# A Nanobody on the S4 RNA-Binding Domain Protein: Reading the Interface

The target is the S4 RNA-binding domain protein from Desulfolithobacter dissulfuricans.

Target sequence: MEKCEQMEIREGYIELYKILKLQNLVASGGEAKYVISEGMVLVNGSVETRKRKKIVPGDRVEFAGHLIMVTPGWSAT

Starting nanobody, numbered sequentially from its first residue: QVQLQESGGGLVQAGGSLRLSCAASGSIAGATLATWYRQAPGKQREWVATMKRDGSTNYASSVEGRFTLSRDNAKNTVYLQMNSLKPEDTAVYYCNLLLSPKFYWGQGTQVTVSS

Folding the sequences together gives this model.
């Protein structure tokens, strides 16, 4: 079973390749785009090859055994 | 160009152990990820274990507690220690490295666990 992690975003979306960078699963944006184009990344259970796919709160991203749940950021102000 | 060669597979009785090696023809110190996958006949390829550059590891729940992933940068080798093997672990095991900017794959090593 893959490791489940949460990632908060304050914007309405984040591009798919940036998620991989922020989770330290790739060393660079170029590496992120490469692994996505190779069909190694799943979004909501389906292969996603669009490197700049807009990922919104509620989406799940999976790569190399890591499952990342994108969640909305909280502001208590 | 890095080439990967898996070894250490074979036939073993249930409850036994094997150590798989993934030897690289070049440095693995820069690898972003080191990952093992396996594929049993007639099934989809299954993720087994991943090590990040910082040495942190994650395992599939089906192998956690039984398998240990490690690496030796001086020998350019990644290891998968497999203990308490079950017939369900029977598969071809593939080593995968993410060495910027591309994946490198081994040819696979057969592991067969008999009851």
């Amino acid at each position: 079973m893959e490791k489940c992690e949460q990632m908060e975003i304050r914007e309405g979306y984040i591009e798919l390749y940036k998620i991989l960078k922020l989770q330290n699963l790739v060393a660079s944006g170029g590496e992120a785009k490469y692994v996505i184009s190779e069909g190694m990344v799943l979004v909501n259970g389906s292969v996603e090859t669009r490197k700049r796919k807009k990922i919104v709160p509620g989406d799940r991203v999976e790569f190399a055994g890591h499952l990342i749940m994108v969640t909305p950021g909280w502001s208590a102000t | 160009q890095v080439q990967l060669q898996e070894s250490g597979g074979g036939l073993v009785q249930a409850g036994g152990s094997l150590r798989l090696s993934c030897a690289a023809s070049g440095s693995i110190a820069g690898a972003t990820l080191a990952t093992w996958y396996r594929q049993a006949p007639g099934k989809q390829r299954e993720w087994v274990a991943t090590m990040k550059r910082d040495g942190s590891t994650n395992y599939a729940s089906s192998v956690e507690g039984r398998f240990t992933l490690s690496r030796d940068n001086a020998k350019n080798t990644v290891y998968l220690q497999m203990n308490s093997l079950k017939p369900e672990d029977t598969a071809v095991y593939y080593c995968n490295l993410l060495l910027s900017p591309k994946f490198y794959w081994g040819q696979g090593t057969q592991v067969t666990v008999s009851s």

The structures here are computed models, and the verdicts on each change are predictions too; nothing has been measured at the bench.

## The CDR3 Tip and CDR1

The first candidate changes the binder's CDR3, where S100 is a small, polar residue. What should you expect from S100L, which puts a larger, hydrophobic side chain there?

The mutation is expected to reduce affinity, so the starting design remains the current lead. Neither version is placed on the target with enough certainty to read its contacts. The change in chemistry is clear, from polar to greasy, but the model does not show why it should matter here.

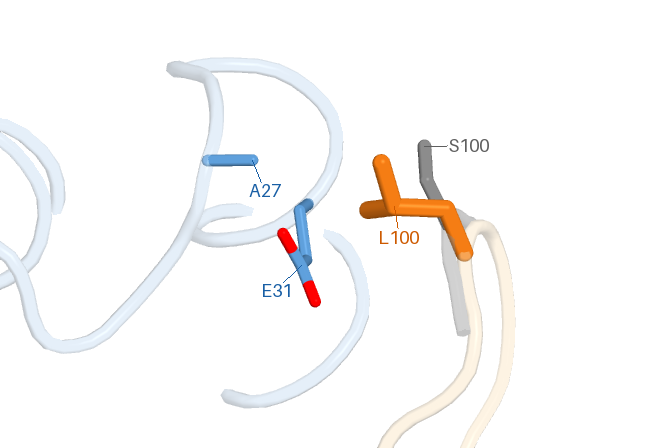
Close-up of S100L, with the old side chain in gray, the new one in orange and target residues A27 and E31 in blue. Here and below, any dashes link polar atoms that lie close in one sampled model; a bond that most other predictions lack is treated as absent in the text.

Now turn to CDR1, where the binder has a hydrophobic leucine at position 33. How does a candidate with L33R compare?

It scores below the current lead, and L33 stays. The modelled pose is again too uncertain to show what either side chain touches. One plausible reason is that arginine brings a positive charge and a long, polar chain to a position that suits a hydrophobic residue.

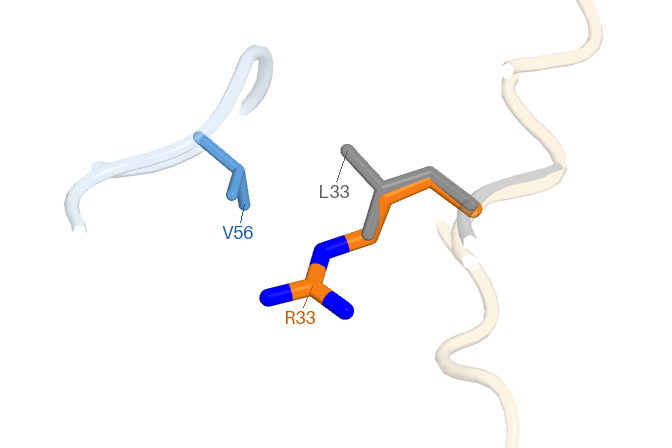
Close-up of L33R, with the old binder laid onto the new pose and target residue V56 drawn.

K102 lies near the end of CDR3 and carries a long, positively charged side chain. What does K102A do, cutting that chain back to a single methyl group?

The candidate is expected to be a weaker binder, so the lysine is kept. With no dependable pose before or after, the lost contact cannot be named. Alanine has neither the length nor the charge of lysine, and losing one or both may be the cost.

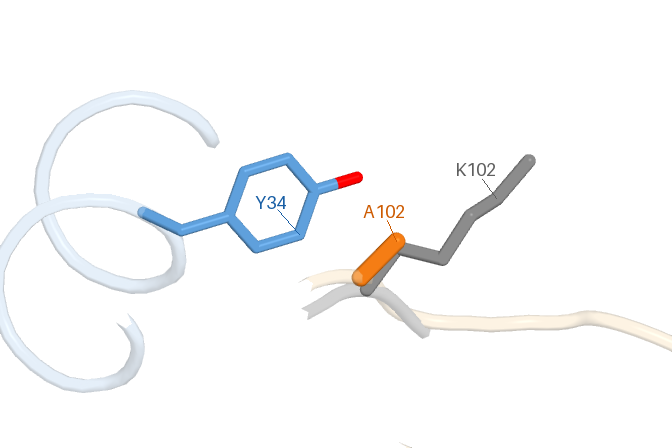
Close-up of K102A, with target residue Y34 drawn.

Back at S100, the next candidate tries a different kind of side chain. Does S100K, long and positively charged, suit the position?

It is expected to hurt, and S100 remains in the current lead. Leucine and lysine have little in common beyond being larger than serine, yet both score below it. Since the model gives no trustworthy contacts for either, the reason stays open.

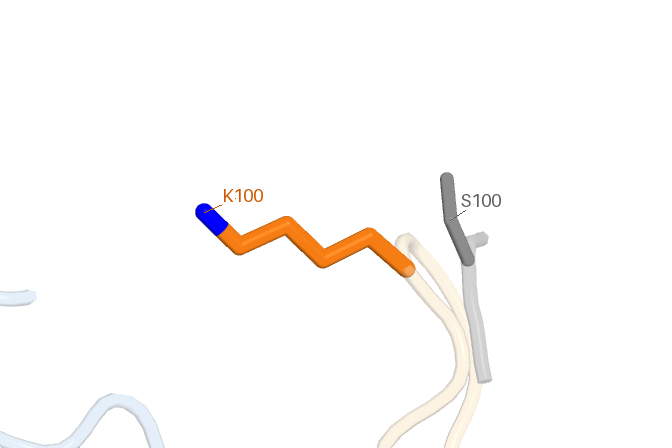
Close-up of S100K, with the old binder laid onto the new pose and no target residue close enough to be drawn.

## CDR2 and Its Neighbours

Y59 is in CDR2. The mutation Y59F keeps the aromatic ring and removes only the hydroxyl group. How much does that hydroxyl matter?

Very little, it seems: the mutation is predicted to be tolerated, scoring about level with the current lead. As it offers no clear gain, it is not carried forward. The pose is too uncertain to show what the ring does, but the result suggests that the hydroxyl is not essential.

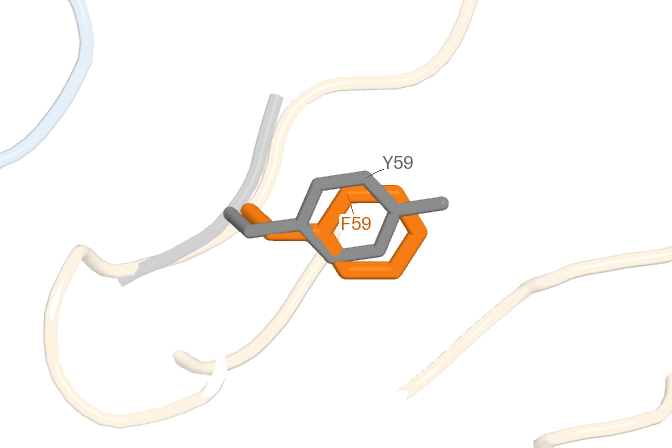
Close-up of Y59F, with no target residue close enough to be drawn.

In CDR1, T32 is a modest side chain with a hydroxyl group. What happens with T32Y, which keeps a hydroxyl but sets it on a large aromatic ring?

The candidate scores below the current lead, and T32 is retained. No contacts can be read with confidence on either side of the change. Tyrosine is much bulkier than threonine, so crowding is a reasonable suspicion, though not something the model demonstrates.

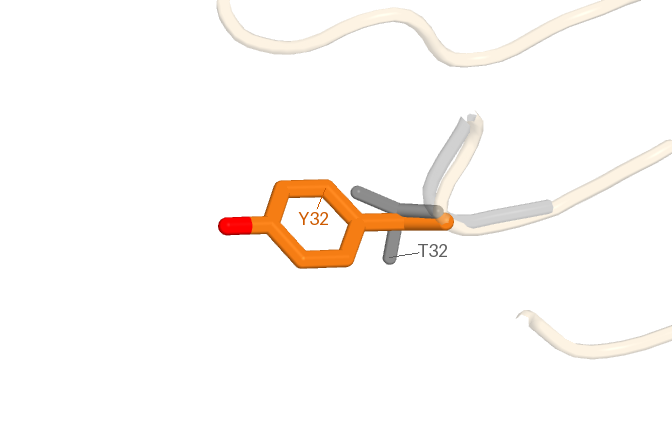
Close-up of T32Y, with the old binder laid onto the new pose and no target residue close enough to be drawn.

T50, at the start of CDR2, also has a hydroxyl. Would T50I, similar in branching but entirely hydrophobic, serve as well?

The mutation is predicted to be damaging, and the current lead keeps its threonine. Isoleucine's side chain cannot form hydrogen bonds, so the loss of one is a possible explanation. The uncertain pose leaves that untested.

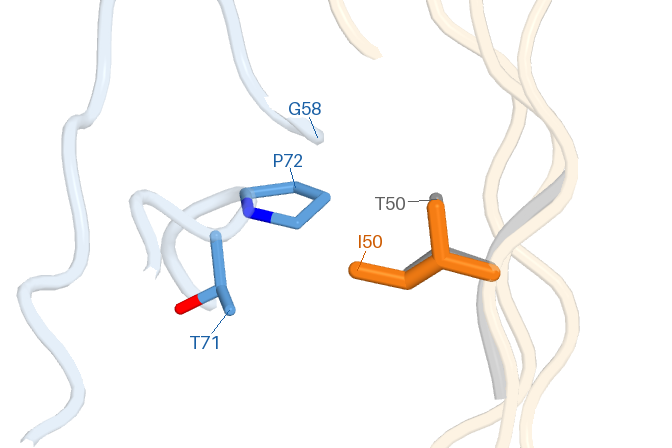
Close-up of T50I, with the old binder laid onto the new pose and target residues G58, T71 and P72 drawn.

L98 sits early in CDR3. How does the candidate L98Y fare, with a larger aromatic ring and a polar hydroxyl in place of leucine's compact hydrophobic chain?

It is expected to be a weaker binder, so L98 stays. The model still does not settle on a reliable placement. Tyrosine differs from leucine in both size and polarity, and either could be responsible.

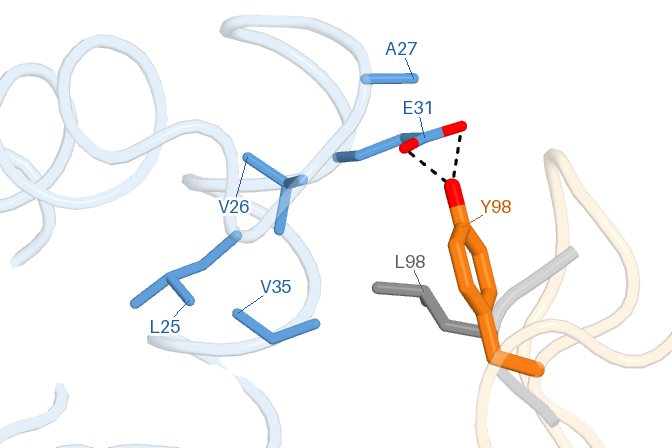
Close-up of L98Y, with target residues L25, V26, A27, E31 and V35 drawn.

N58 is a small polar residue in CDR2. What does N58W do, replacing it with the largest of the natural side chains?

The mutation is expected to enhance affinity, and W58 becomes part of the current lead. Contacts can now be read: W58 rests against the target's K3, L25 and G65, and its side chain hydrogen-bonds to the backbone of A64 and G65. No reliable contacts were available for N58, so a direct before-and-after comparison is not possible. A likely advantage is that tryptophan combines a broad aromatic surface with the ability to hydrogen-bond.

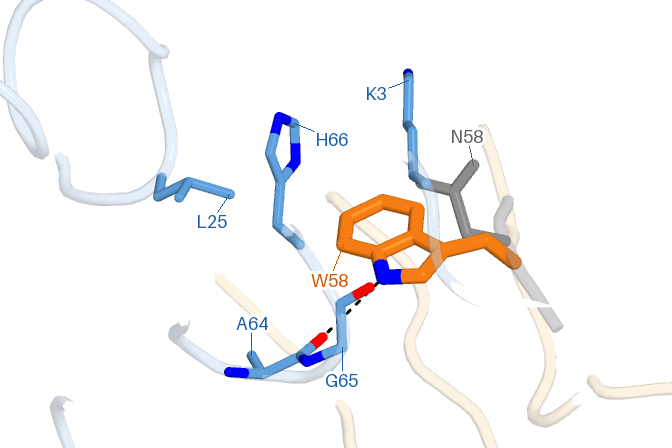
Close-up of N58W, with target residues K3, L25, A64, G65 and H66 drawn.

With tryptophan at 58, a natural question follows: is any sizeable hydrophobic residue enough? The next candidate carries W58L.

It scores below the current lead, and W58 is kept. The tryptophan's packing on target residues K3, L25 and G65, and its hydrogen bonds to the backbone of A64 and G65, are no longer seen in a dependable pose. Leucine is hydrophobic but smaller, and its side chain cannot hydrogen-bond, which probably explains at least part of the drop.

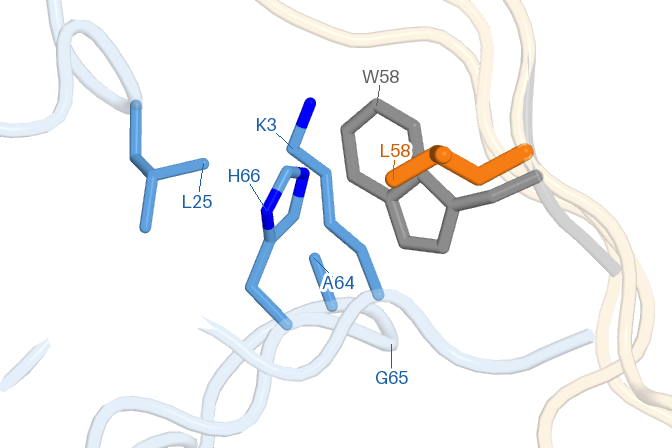
Close-up of W58L, with target residues K3, L25, A64, G65 and H66 drawn.

## Hydrophobic Positions and the CDR3 Turn

In the current lead, the binder's L98 can be placed with more certainty. What if it becomes methionine, L98M, another hydrophobic residue but a longer and more flexible one?

The mutation is predicted to be severely damaging, and L98 remains. The leucine packs against the target's E31 and V35, while the methionine candidate has no pose firm enough to show a replacement for those contacts. As both residues are hydrophobic, the side chain's shape may matter as well as its greasiness.

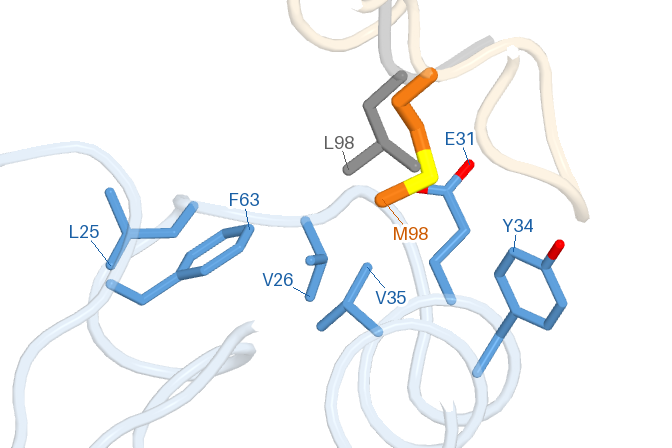
Close-up of L98M, with target residues L25, V26, E31, Y34, V35 and F63 drawn.

L98Y has already been tried, before W58 was in place. Does the same mutation behave differently on the current lead?

It scores far below the lead, a larger drop than on the starting design, and leucine is kept again. L98's packing on the target's E31 and V35 gives way to an uncertain placement. The bulkier, more polar tyrosine is probably a poor substitute for leucine at this contact.

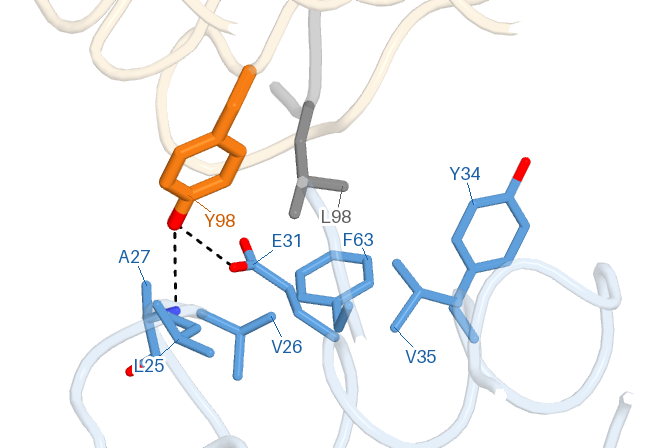
Close-up of L98Y, with target residues L25, V26, A27, E31, Y34, V35 and F63 drawn.

In CDR1, L33 lies against the target's F63. Could L33F do better by setting an aromatic ring near another aromatic ring?

The candidate is expected to be a much weaker binder, so L33 stays. Its packing on F63 is not recovered in any reliable pose. Phenylalanine is hydrophobic like leucine but larger, and the space beside the target may not accommodate it.

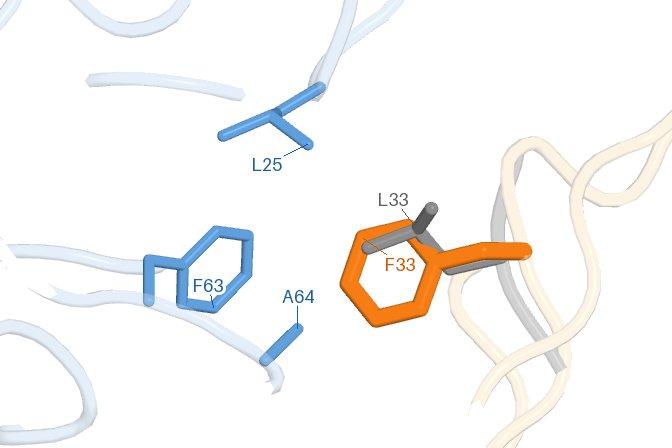
Close-up of L33F, with the variant laid onto the earlier design's pose and target residues L25, F63 and A64 drawn.

P101 is in CDR3, where its contact with the target's Y34 is only marginal. What follows from P101N, which exchanges a rigid ring for a flexible, polar side chain?

The mutation is expected to enhance affinity by a large margin, and N101 joins W58 in the current lead. N101 packs on the target's E31 and hydrogen-bonds to it through its own backbone. The binder's S100 gives up its backbone hydrogen bond to E31, so that link is relocated rather than simply added, and W58 also gains packing on the target's H66. Losing proline's rigid ring may let the loop settle better against E31.

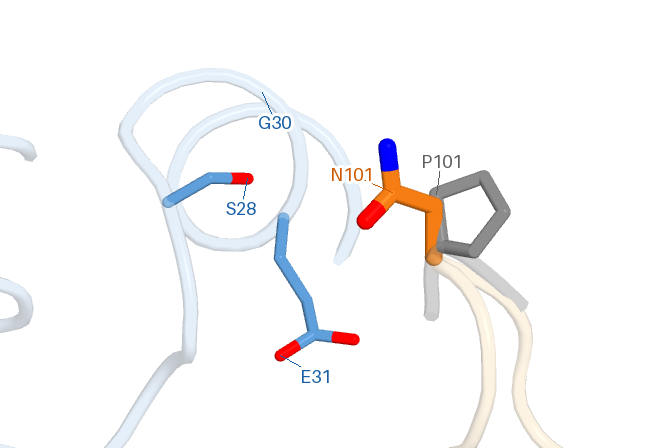
Close-up of P101N, with target residues S28, G30 and E31 drawn.

L98 now packs on three target residues: E31, Y34 and V35. Is L98I, with the same number of carbons arranged differently, an acceptable swap?

It scores far below the current lead, and L98 is retained. The three leucine contacts are not preserved in a trustworthy pose. Isoleucine matches leucine in size and hydrophobicity but branches closer to the backbone, which again suggests that shape is decisive here.

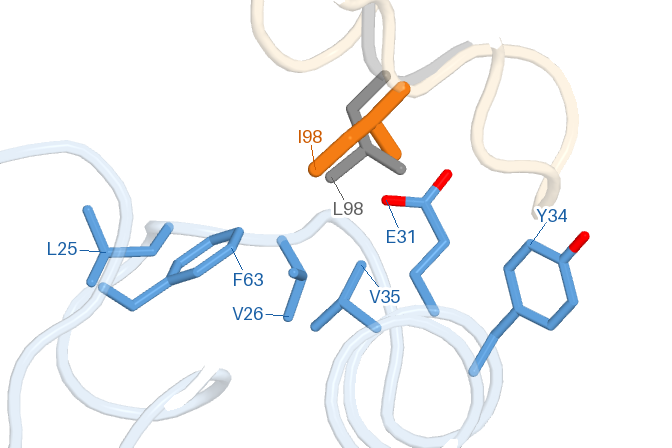
Close-up of L98I, with target residues L25, V26, E31, Y34, V35 and F63 drawn.

## CDR1 and CDR3 around E31

T32 packs on the target's V26 and hydrogen-bonds to its E31. What does T32S change, given that serine keeps the hydroxyl and drops a methyl group?

The mutation is predicted to be advantageous, and S32 is carried forward with W58 and N101. Serine keeps the V26 packing and the E31 hydrogen bond, and its side chain adds a hydrogen bond to the backbone of the target's A27. Nearby, the binder's L33 gains packing on the target's L25. The smaller side chain may simply fit more easily while still offering its hydroxyl.

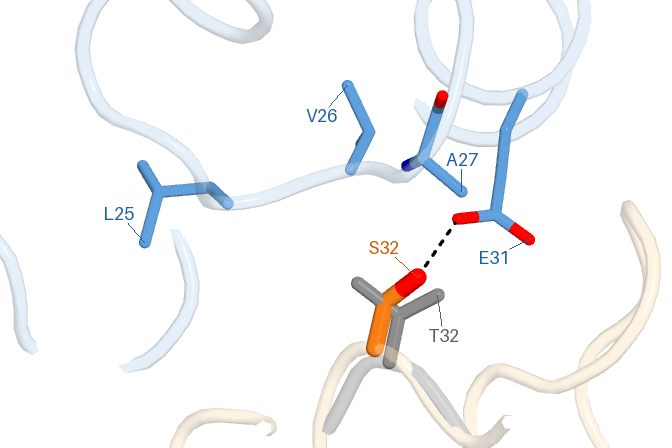
Close-up of T32S, with target residues L25, V26, A27 and E31 drawn.

L99, next to L98 in CDR3, has only a glancing contact with the target's E31. Does trimming it slightly, with L99V, make any difference?

The candidate scores below the current lead, and L99 stays. Valine makes the same slight contact with E31 that leucine does, so the visible contacts do not account for the loss.

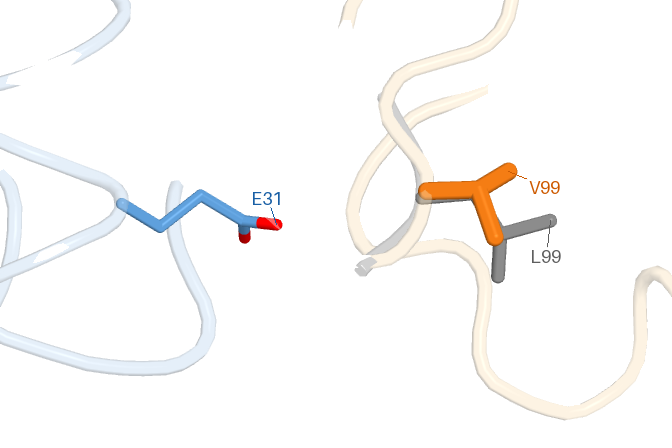
Close-up of L99V, with target residue E31 drawn.

S100 also sits at the edge of the target's E31, which is negatively charged. Would S100R, bringing a positive charge, be worth having?

It is predicted to be tolerated, with no clear gain or loss, and S100 is kept. Opposite charges attract, yet the modelled arginine makes only a slight contact with E31, much as the serine does. A favorable charge pairing on paper does not appear as a firm contact here.

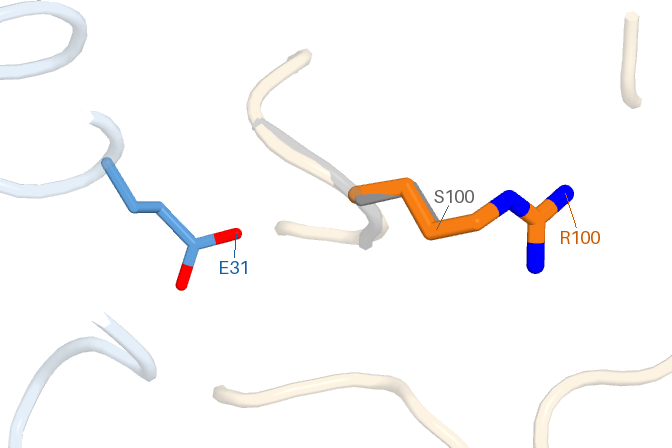
Close-up of S100R, with target residue E31 drawn.

## The Resulting Design

The overall best design carries N58W/P101N/T32S. It is expected to be a far stronger binder than the starting nanobody, although its modelled interface is only moderately certain.

Final nanobody: QVQLQESGGGLVQAGGSLRLSCAASGSIAGASLATWYRQAPGKQREWVATMKRDGSTWYASSVEGRFTLSRDNAKNTVYLQMNSLKPEDTAVYYCNLLLSNKFYWGQGTQVTVSS

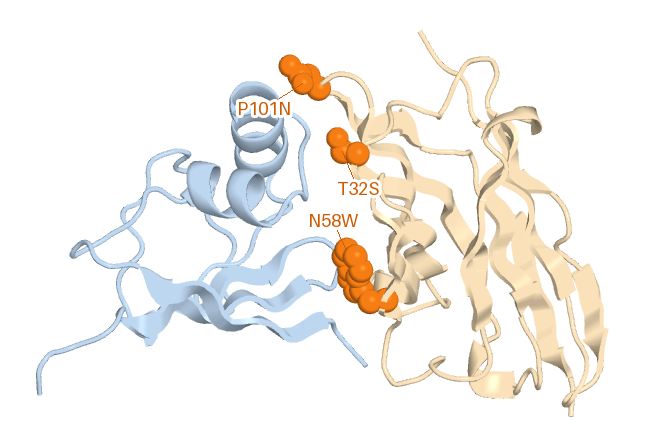
The whole final complex, with the target in pale blue, the binder in pale orange and the side chains that differ from the start shown as orange spheres.

## What This Target Wants from a Binder

The predictions favor a large aromatic residue that can also hydrogen-bond at binder position 58. Tryptophan scores above both asparagine and leucine, and in the final model it covers the target's K3, L25, G65 and H66 while bonding to the backbone of A64 and G65.

Position 98 calls for leucine specifically. Tyrosine, methionine and isoleucine all score below it, so hydrophobicity alone is not enough to suit the surface formed by the target's E31, Y34 and V35. Position 33 also favors leucine, which packs on the target's L25 and F63; charged arginine and bulkier phenylalanine are both best avoided.

Near the target's E31, the predictions favor asparagine over proline at 101 and a small hydroxyl residue at 32. Serine scores above threonine there, and tyrosine scored below threonine, though on the earlier starting design.

Elsewhere in CDR2, threonine is preferred to isoleucine at 50, in keeping with its modelled hydrogen bond to the backbone of the target's A64. Position 59 tolerates phenylalanine, which fits a final model where Y59 bonds to the target's M1 through its backbone.

In CDR3, lysine is preferred to alanine at 102, where it packs on the target's Y34, and leucine to valine at 99 for reasons the contacts leave unclear. Position 100 yields no simple rule: leucine and lysine scored below serine on the starting design, while arginine matched it on a later one. Serine remains the cautious choice.